Engineer: The target is a type II toxin-antitoxin system RelE/ParE family toxin from Ignavibacteria: MHKIEILASADKALKKINPKDRALIAGEINKLSKNPRPYGYKKLKGTKFYRIRIGNFRVIYQINNKKLLVLVVRIAHRKEVYKK

The starting antibody Fv, with its heavy (HC) and light (LC) chains each numbered sequentially, is: VH: QVQLLESGGKLVKPGGSLRLSCAASGFSINDYMMIWIRQAPGKGLEWISYIIPVLNEKIYADSLMGRFTISRDNAKNSLYLQMNSLRTEDTAVYYCARFDYFELENGRKTIAIAHWGQGTLVTVSS VL: DIVMTQSPLSLPVTPGEPASISCRSSQSLLDSNGDNLLEWYLQKPGQSPQLLIYLASNRLSGVPDRFSGSGSGTDFTLKISRVEAEDAGVYYCMQTVQDPITFGGGTKVEIK

The predicted pose of the binder on its target:
């Protein structure tokens, strides 16, 4: 099982999300501890990042298999991913 | 089979402390958003606190004024509510409940509270 | 805080007749996906609450089809097409669109 860690900025973003979506996102992040590449994951081309989708939200994360660690680096609404 | 069993409710004096337990079976408590809700005698339902999966984010009703702490023990598969500085208005049945995940059409998901414990009575009286 | 106001507070009903319960919120319950984050619960005498309706109109599996939920934004209704004795209890609406999670004050349905 991988340990889950979240960057302060991603945690802050999660706290601004309504309780329902926050719970859904947190539940999907939790599943990464058992399977860091779940069905529907995507590796972001040319980067070390992975992405999963929860409704209109995206979770961007890294996997360190040597440390058994998943690091959540960004949580954003689909519309905000395209903003400057 | 999903089951939630609260315990620890009893008579305490104002200013006292009490720890409620909620034993979960049939699921891993770390996988779900868990919630405490109370109901004063003859009154409606009042949200107390919830804890979300793995990230240990804990949210409390402002009316608690920092007196209560939600926690979980994944090894014992149990949820806790530590209640301090108890007041007569804290007299209530305390429910432990689980948000269930529901899959909708087109892969969308939502949550709702579909599993409740039987409740445990806390009486705060001099 | 989102205030949830239910009416009526008490609703005596003859078995076989319809019942209608209103829940009004002080703010919209629509989320960013366009879903109404409104749930209906029934608490039968001496029992824990049980879920009836989620997302304003979705009936939980096993809930009889005489129960239906409707409404959007700030105005929601739970209808029981033909009330049965087992439907007696207190009905609560609840929102999860923002913290704090809040409930309506309840509507007590009594069988005459």
């Amino acid at each position: 099982m991988h340990k889950i860690e979240i960057l302060a900025s991603a945690d802050k973003a999660l706290k601004k999300i309504n309780p329902k979506d926050r719970a859904l996102i947190a539940g999907e992040i939790n599943k990464l501890s058992k399977n860091p590449r779940p069905y529907g994951y995507k590796k972001l081309k040319g980067t070390k990042f992975y992405r999963i989708r929860i409704g209109n939200f995206r979770v961007i994360y890294q996997i360190n298999n040597k440390k058994l660690l998943v690091l959540v680096v960004r949580i954003a609404h689909r519309k905000e991913v395209y903003k400057k | 089979q999903v089951q939630l069993l609260e315990s620890g409710g009893k008579l305490v004096k104002p200013g006292g402390s009490l720890r409620l337990s909620c034993a979960a079976s049939g699921f891993s408590i770390n996988d779900y958003m868990m919630i405490w809700i109370r109901q004063a005698p003859g009154k409606g339902l009042e949200w107390i606190s919830y804890i979300i999966p793995v990230l240990n984010e804990k949210i409390y009703a402002d009316s608690l004024m920092g007196r209560f702490t939600i926690s979980r023990d994944n090894a014992k598969n149990s949820l806790y509510l530590q209640m301090n500085s108890l007041r007569t208005e804290d007299t209530a049945v305390y429910y432990c409940a689980r948000f269930d995940y529901f899959e909708l059409e087109n892969g969308r998901k939502t949550i709702a509270i579909a599993h409740w414990g039987q409740g445990t009575l806390v009486t705060v009286s001099s | 805080d989102i205030v949830m106001t239910q009416s009526p507070l008490s609703l005596p009903v003859t078995p076989g007749e319809p019942a209608s319960i209103s829940c009004r919120s002080s703010q919209s319950l629509l989320d960013s996906n366009g879903d109404n984050l409104l749930e209906w619960y029934l608490q039968k005498p001496g029992q824990s609450p049980q879920l009836l309706i989620y997302l304003a109109s979705n009936r939980l599996s096993g809930v009889p089809d005489r129960f239906s939920g409707s409404g959007s934004g700030t105005d929601f209704t739970l209808k029981i097409s033909r009330v049965e004795a087992e439907d007696a209890g207190v009905y609560y609406c609840m929102q999860t669109v923002q913290d704090p999670i809040t409930f309506g004050g309840g509507t007590k349905v009594e069988i005459k």

Analyst: All the structures and binding outcomes here are computed rather than measured.

Engineer: With valine in place of HC Glu57 and tryptophan in place of HC Ile111, does the variant still hold onto the target as well?

Analyst: No, it is predicted to hold on far less well, so the parent sequence stays. Glu57 lies against target Lys15, and Ile111 against target Lys20 and Leu24. The variant cannot be placed reliably, so no new contacts explain the drop.

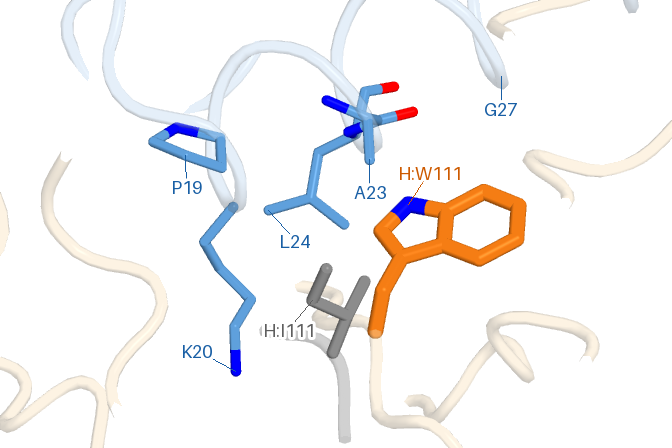
Tryptophan (orange) in place of HC Ile111 (gray), with target Lys20, Ala23 and Leu24 (blue). These views use one predicted model apiece and draw its polar contacts as dashes; the text follows the consensus of the predictions, so the two can differ.

Engineer: Does isoleucine in place of LC Thr96 raise binding?

Analyst: It does in the prediction, and this becomes the parent sequence. Threonine only grazes target Asn18, Pro19 and Lys20, whereas isoleucine rests against Lys20. A nonpolar side chain may suit that lysine's hydrocarbon stem.

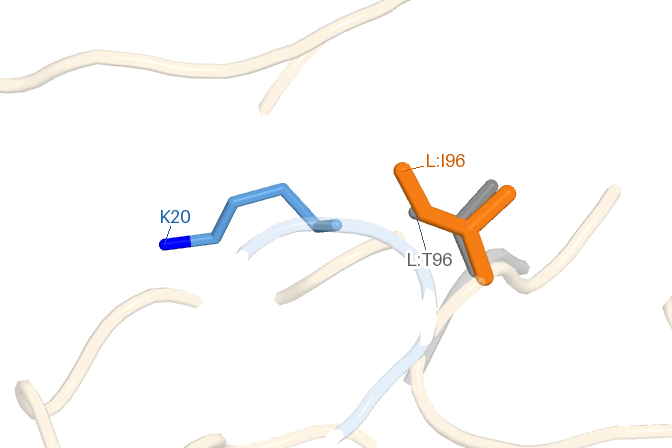
Isoleucine in place of LC Thr96, with target Lys20.

Engineer: With asparagine in place of HC Asp31, would the complex be more or less stable?

Analyst: About equally stable, as modelled, and the parent sequence is unchanged. Both side chains hydrogen-bond to target Asn30, which suggests the charge is dispensable here.

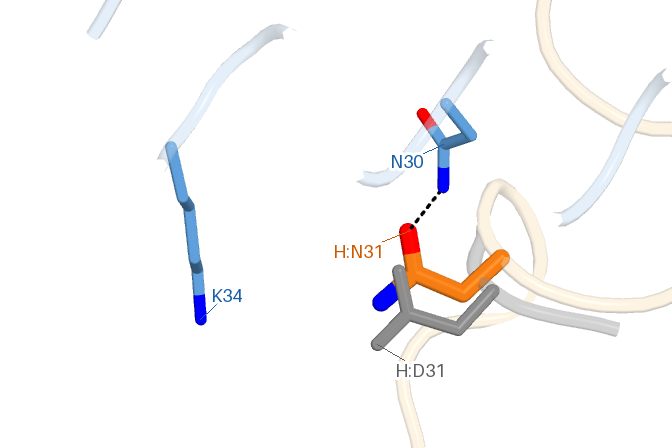
Asparagine in place of HC Asp31, with target Asn30 and Lys34.

Engineer: Do alanine in place of HC Val54 and isoleucine in place of HC Glu57 make a better binder?

Analyst: Yes, they are predicted to, and both carry forward. Alanine keeps valine's contacts with target Ala26 and Asn30 but gives up Ile4, Ile6 and Ile29. Position 57 shifts from target Lys15 to Arg22 and sheds a negative charge that, in the starting design, sits near target Asp11. Less repulsion may help, though neither replacement is tested alone.

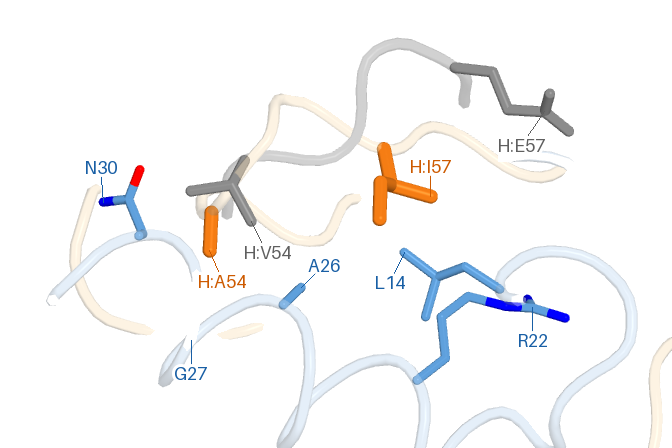
Alanine in place of HC Val54 and isoleucine in place of HC Glu57, with target Arg22, Ala26 and Asn30 and the old binder overlaid on the new pose.

Engineer: Does the variant with tryptophan in place of LC Asp99 hold on as well as before?

Analyst: No, its computed hold is far weaker, and aspartate stays. Tryptophan touches target Pro19 and Arg22 and hydrogen-bonds to the backbone of target Ile17, but those contacts apparently cannot make up for aspartate's salt bridge to Arg22.

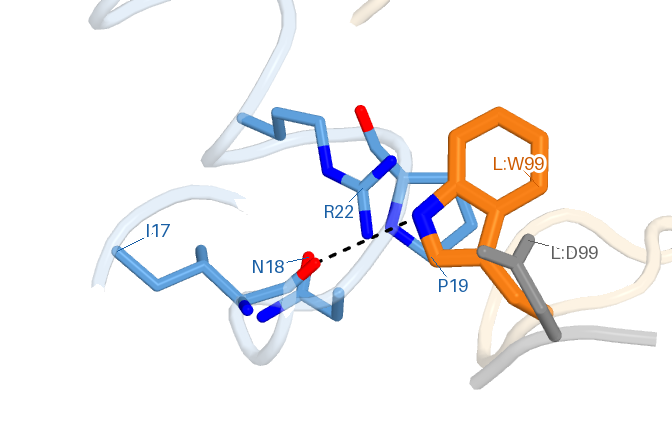
Tryptophan in place of LC Asp99, with target Ile17, Pro19 and Arg22.

Engineer: Say whether arginine in place of HC Thr110, with threonine in place of LC Asn33, raises binding.

Analyst: It doesn't; predicted binding falls, and neither is kept. Thr110 hardly reaches the target, while arginine brings a positive charge against target Lys20. Threonine at LC 33 loses asparagine's hydrogen bond to target Asn56. Either change could be responsible.

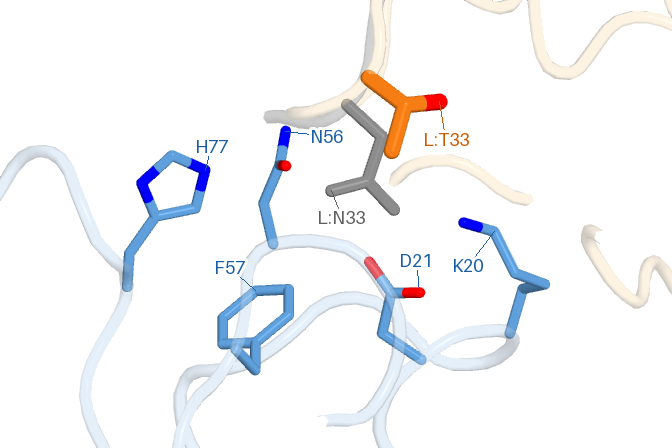
Threonine in place of LC Asn33, with target Lys20, Asp21 and Asn56.

Engineer: If methionine goes in place of HC Tyr50 and tryptophan in place of LC Ile96, is the complex more or less stable?

Analyst: Far less stable in the prediction, so both are dropped. Methionine loses tyrosine's hydrogen bond to target Arg22 and its packing against Pro19. Tryptophan meets target Pro19, Lys20 and Ala23, whereas isoleucine in this parent sequence only skims the surface. The lost bond or the added bulk may be the cost.

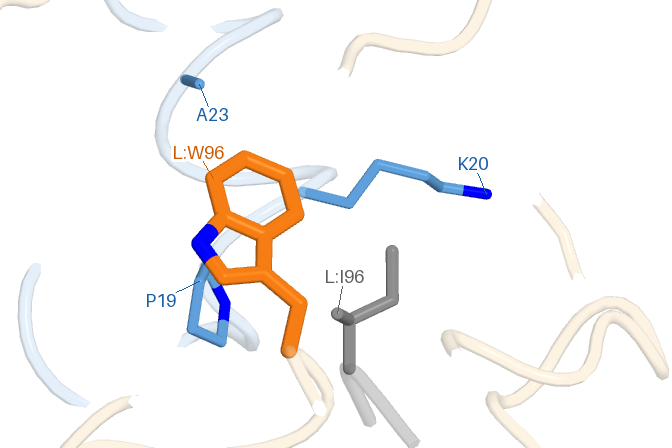
Tryptophan in place of LC Ile96, with target Pro19, Lys20 and Ala23.

Engineer: Does lysine in place of LC Leu37 make a better binder?

Analyst: No, a worse one is predicted, and leucine remains. Leucine touches target Asn18 and Lys20, while lysine keeps only Lys20. Setting one positive side chain against another is probably unfavorable.

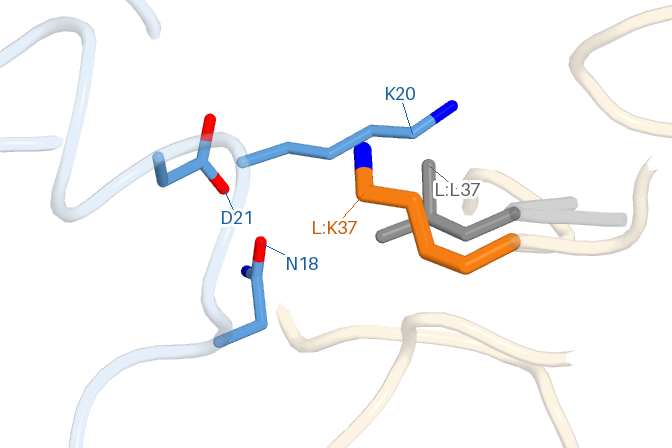
Lysine in place of LC Leu37, with target Asn18, Lys20 and Asp21.

Engineer: With phenylalanine in place of HC Tyr101 and aspartate in place of LC Asn33, does the variant hold on as well?

Analyst: Yes, and even better by prediction, so both join the parent sequence. Either ring lies against target Leu24. Aspartate keeps the hydrogen bond to target Asn56 and adds a salt bridge to Lys20, although it sits near the negative target Asp21. That bridge is a plausible reason, but the two replacements cannot be separated.

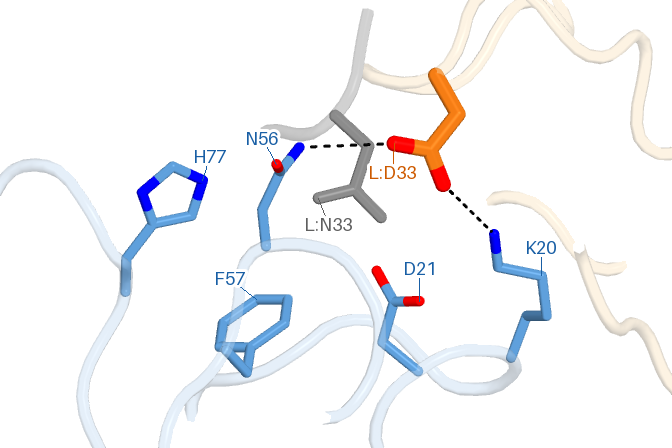
Aspartate in place of LC Asn33, with target Lys20, Asp21 and Asn56.

Engineer: Does glycine in place of HC Lys109 raise binding?

Analyst: It doesn't; computed binding drops sharply, and lysine stays. Lysine lies across target Leu24 and forms a salt bridge with Glu28. Glycine has no side chain to do either, which likely explains the loss.

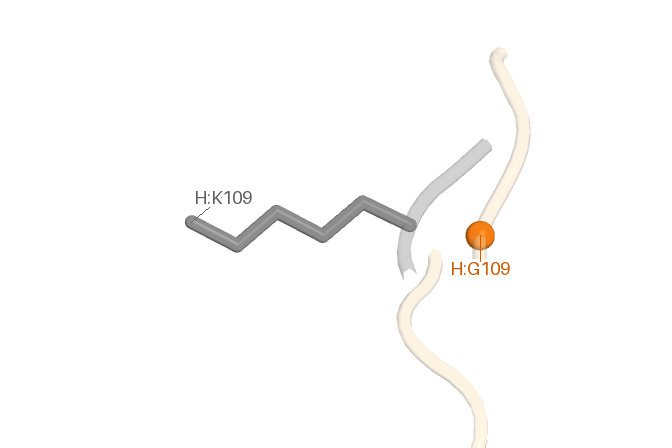
Glycine in place of HC Lys109, with the old binder overlaid on the new pose.

Engineer: Would alanine in place of LC Ile96 leave the complex more or less stable?

Analyst: Less stable, as modelled, so isoleucine is retained. Both residues only brush target Pro19 and Lys20 here, so the contacts don't explain the difference.

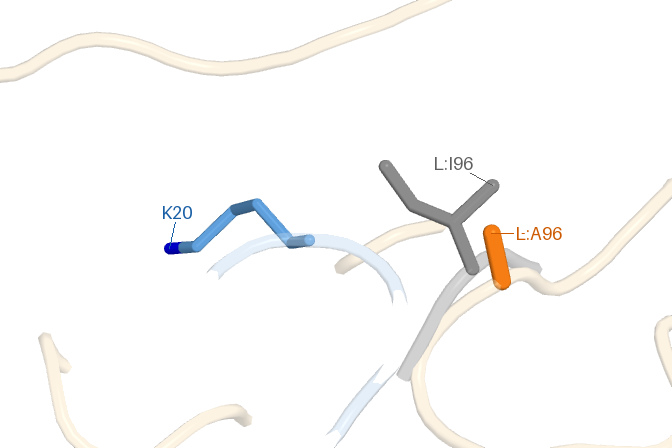
Alanine in place of LC Ile96, with target Lys20.

Engineer: Do tyrosine in place of HC Asp31 and glutamate in place of HC Ile57 make a better binder?

Analyst: No, the prediction is a far worse one, and neither carries forward. Tyrosine touches target Asn30 without aspartate's hydrogen bond. Ile57 now lies against target Asp11, Leu14 and Lys15; glutamate keeps the Lys15 packing but returns a negative charge near Asp11. Both replacements may contribute.

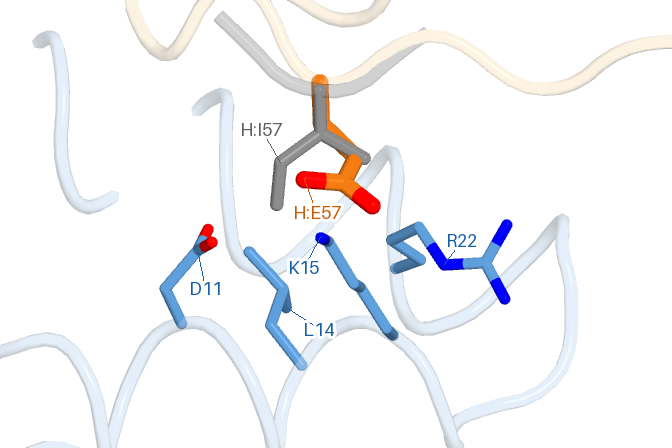
Glutamate in place of HC Ile57, with target Asp11, Leu14 and Lys15.

Engineer: With aspartate in place of HC Asn30 and phenylalanine in place of LC Asp99, does the variant hold on as well?

Analyst: No, it is expected to hold on far less well, and the parent sequence stands. HC 30 goes from marginal contact to a backbone hydrogen bond with the target's own Asn30. Phenylalanine touches target Pro19 and Arg22 but forfeits the salt bridge. As with tryptophan there, the missing charge is the likely problem.

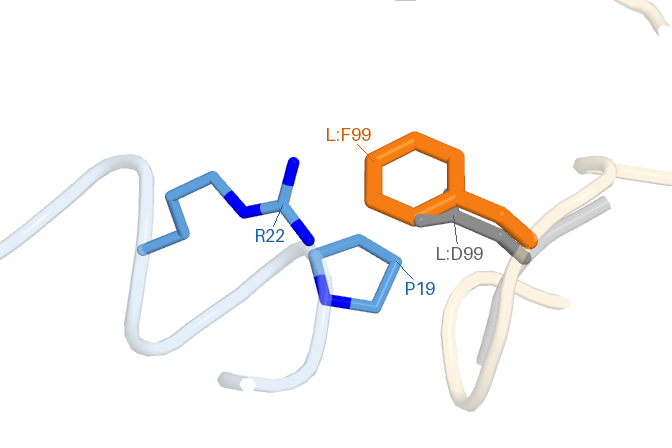
Phenylalanine in place of LC Asp99, with target Pro19 and Arg22.

Engineer: Say whether tyrosine in place of HC Leu55, with isoleucine in place of LC Leu37, raises binding.

Analyst: It doesn't; it lowers predicted binding, so both leucines stay. Tyrosine keeps the contact with target Ile6, adds Asp11 and Leu14, and hydrogen-bonds to Asp11. Isoleucine meets target Lys20 as leucine does. These contacts leave the decline unexplained.

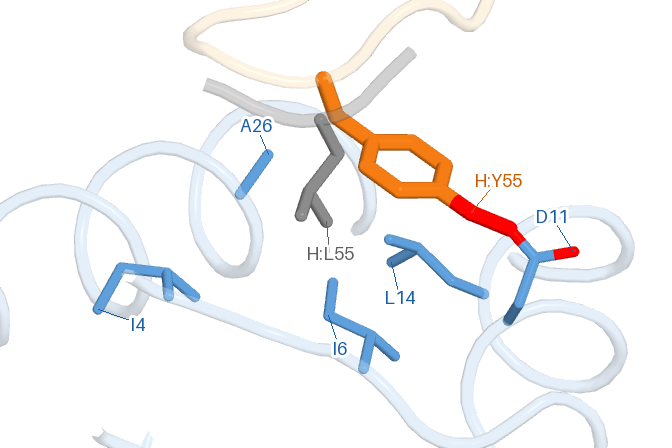
Tyrosine in place of HC Leu55, with target Ile6, Asp11 and Leu14.

Engineer: With proline in place of both HC Lys109 and LC Val97, would the complex be more or less stable?

Analyst: Far less stable in the prediction, and neither is adopted. Proline at HC 109 still touches target Leu24 but cannot pair with Glu28. LC 97 remains at the fringe of target Asn18 and Pro19. The lost salt bridge echoes the glycine variant, though either proline could also strain its loop.

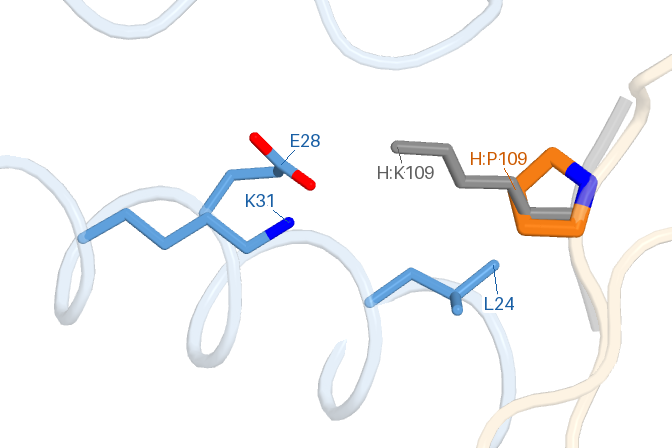
Proline in place of HC Lys109, with target Leu24, Glu28 and Lys31.

Engineer: Which design comes out best overall?

Analyst: The one with HC Ala54, Ile57 and Phe101 and LC Asp33 and Ile96, predicted to bind far better than the start: VH: QVQLLESGGKLVKPGGSLRLSCAASGFSINDYMMIWIRQAPGKGLEWISYIIPALNIKIYADSLMGRFTISRDNAKNSLYLQMNSLRTEDTAVYYCARFDFFELENGRKTIAIAHWGQGTLVTVSS VL: DIVMTQSPLSLPVTPGEPASISCRSSQSLLDSDGDNLLEWYLQKPGQSPQLLIYLASNRLSGVPDRFSGSGSGTDFTLKISRVEAEDAGVYYCMQIVQDPITFGGGTKVEIK

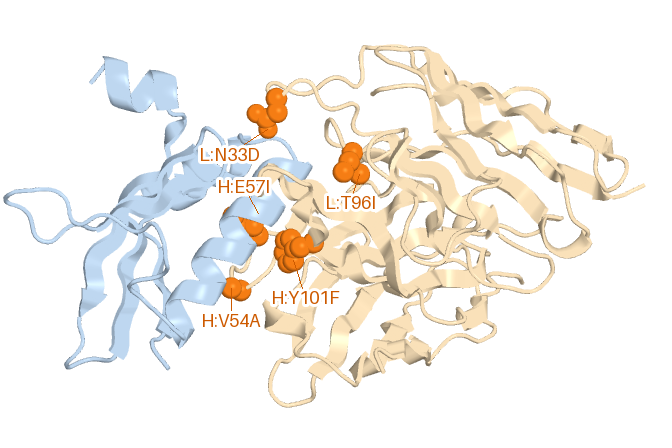
The final complex, with the target pale blue, the binder pale orange and the side chains that differ from the start as orange spheres.

Engineer: What does this target want from a binder?

Analyst: The predictions favor complementary charges along one target helix: LC Asp31 and Asp33 for target Lys20, LC Asp99 for Arg22, and HC Lys109 for Glu28. HC Tyr50 adds a hydrogen bond to target Arg22, and either aspartate or asparagine at HC 31 supplies one to target Asn30.

Around these, they favor nonpolar side chains: HC Ile57 by target Leu14 and Lys15, HC Phe101 on target Leu24, and HC Ile111, LC Leu37 and LC Ile96 around target Lys20. Several of these preferences rest only on paired replacements.

They disfavor giving up the salt bridges to target Arg22 or Glu28, adding positive charge beside Lys20, and probably placing negative charge near Asp11. Every variant that introduces an aromatic ring at a nonaromatic position is predicted to bind worse, even when the ring touches more of the target.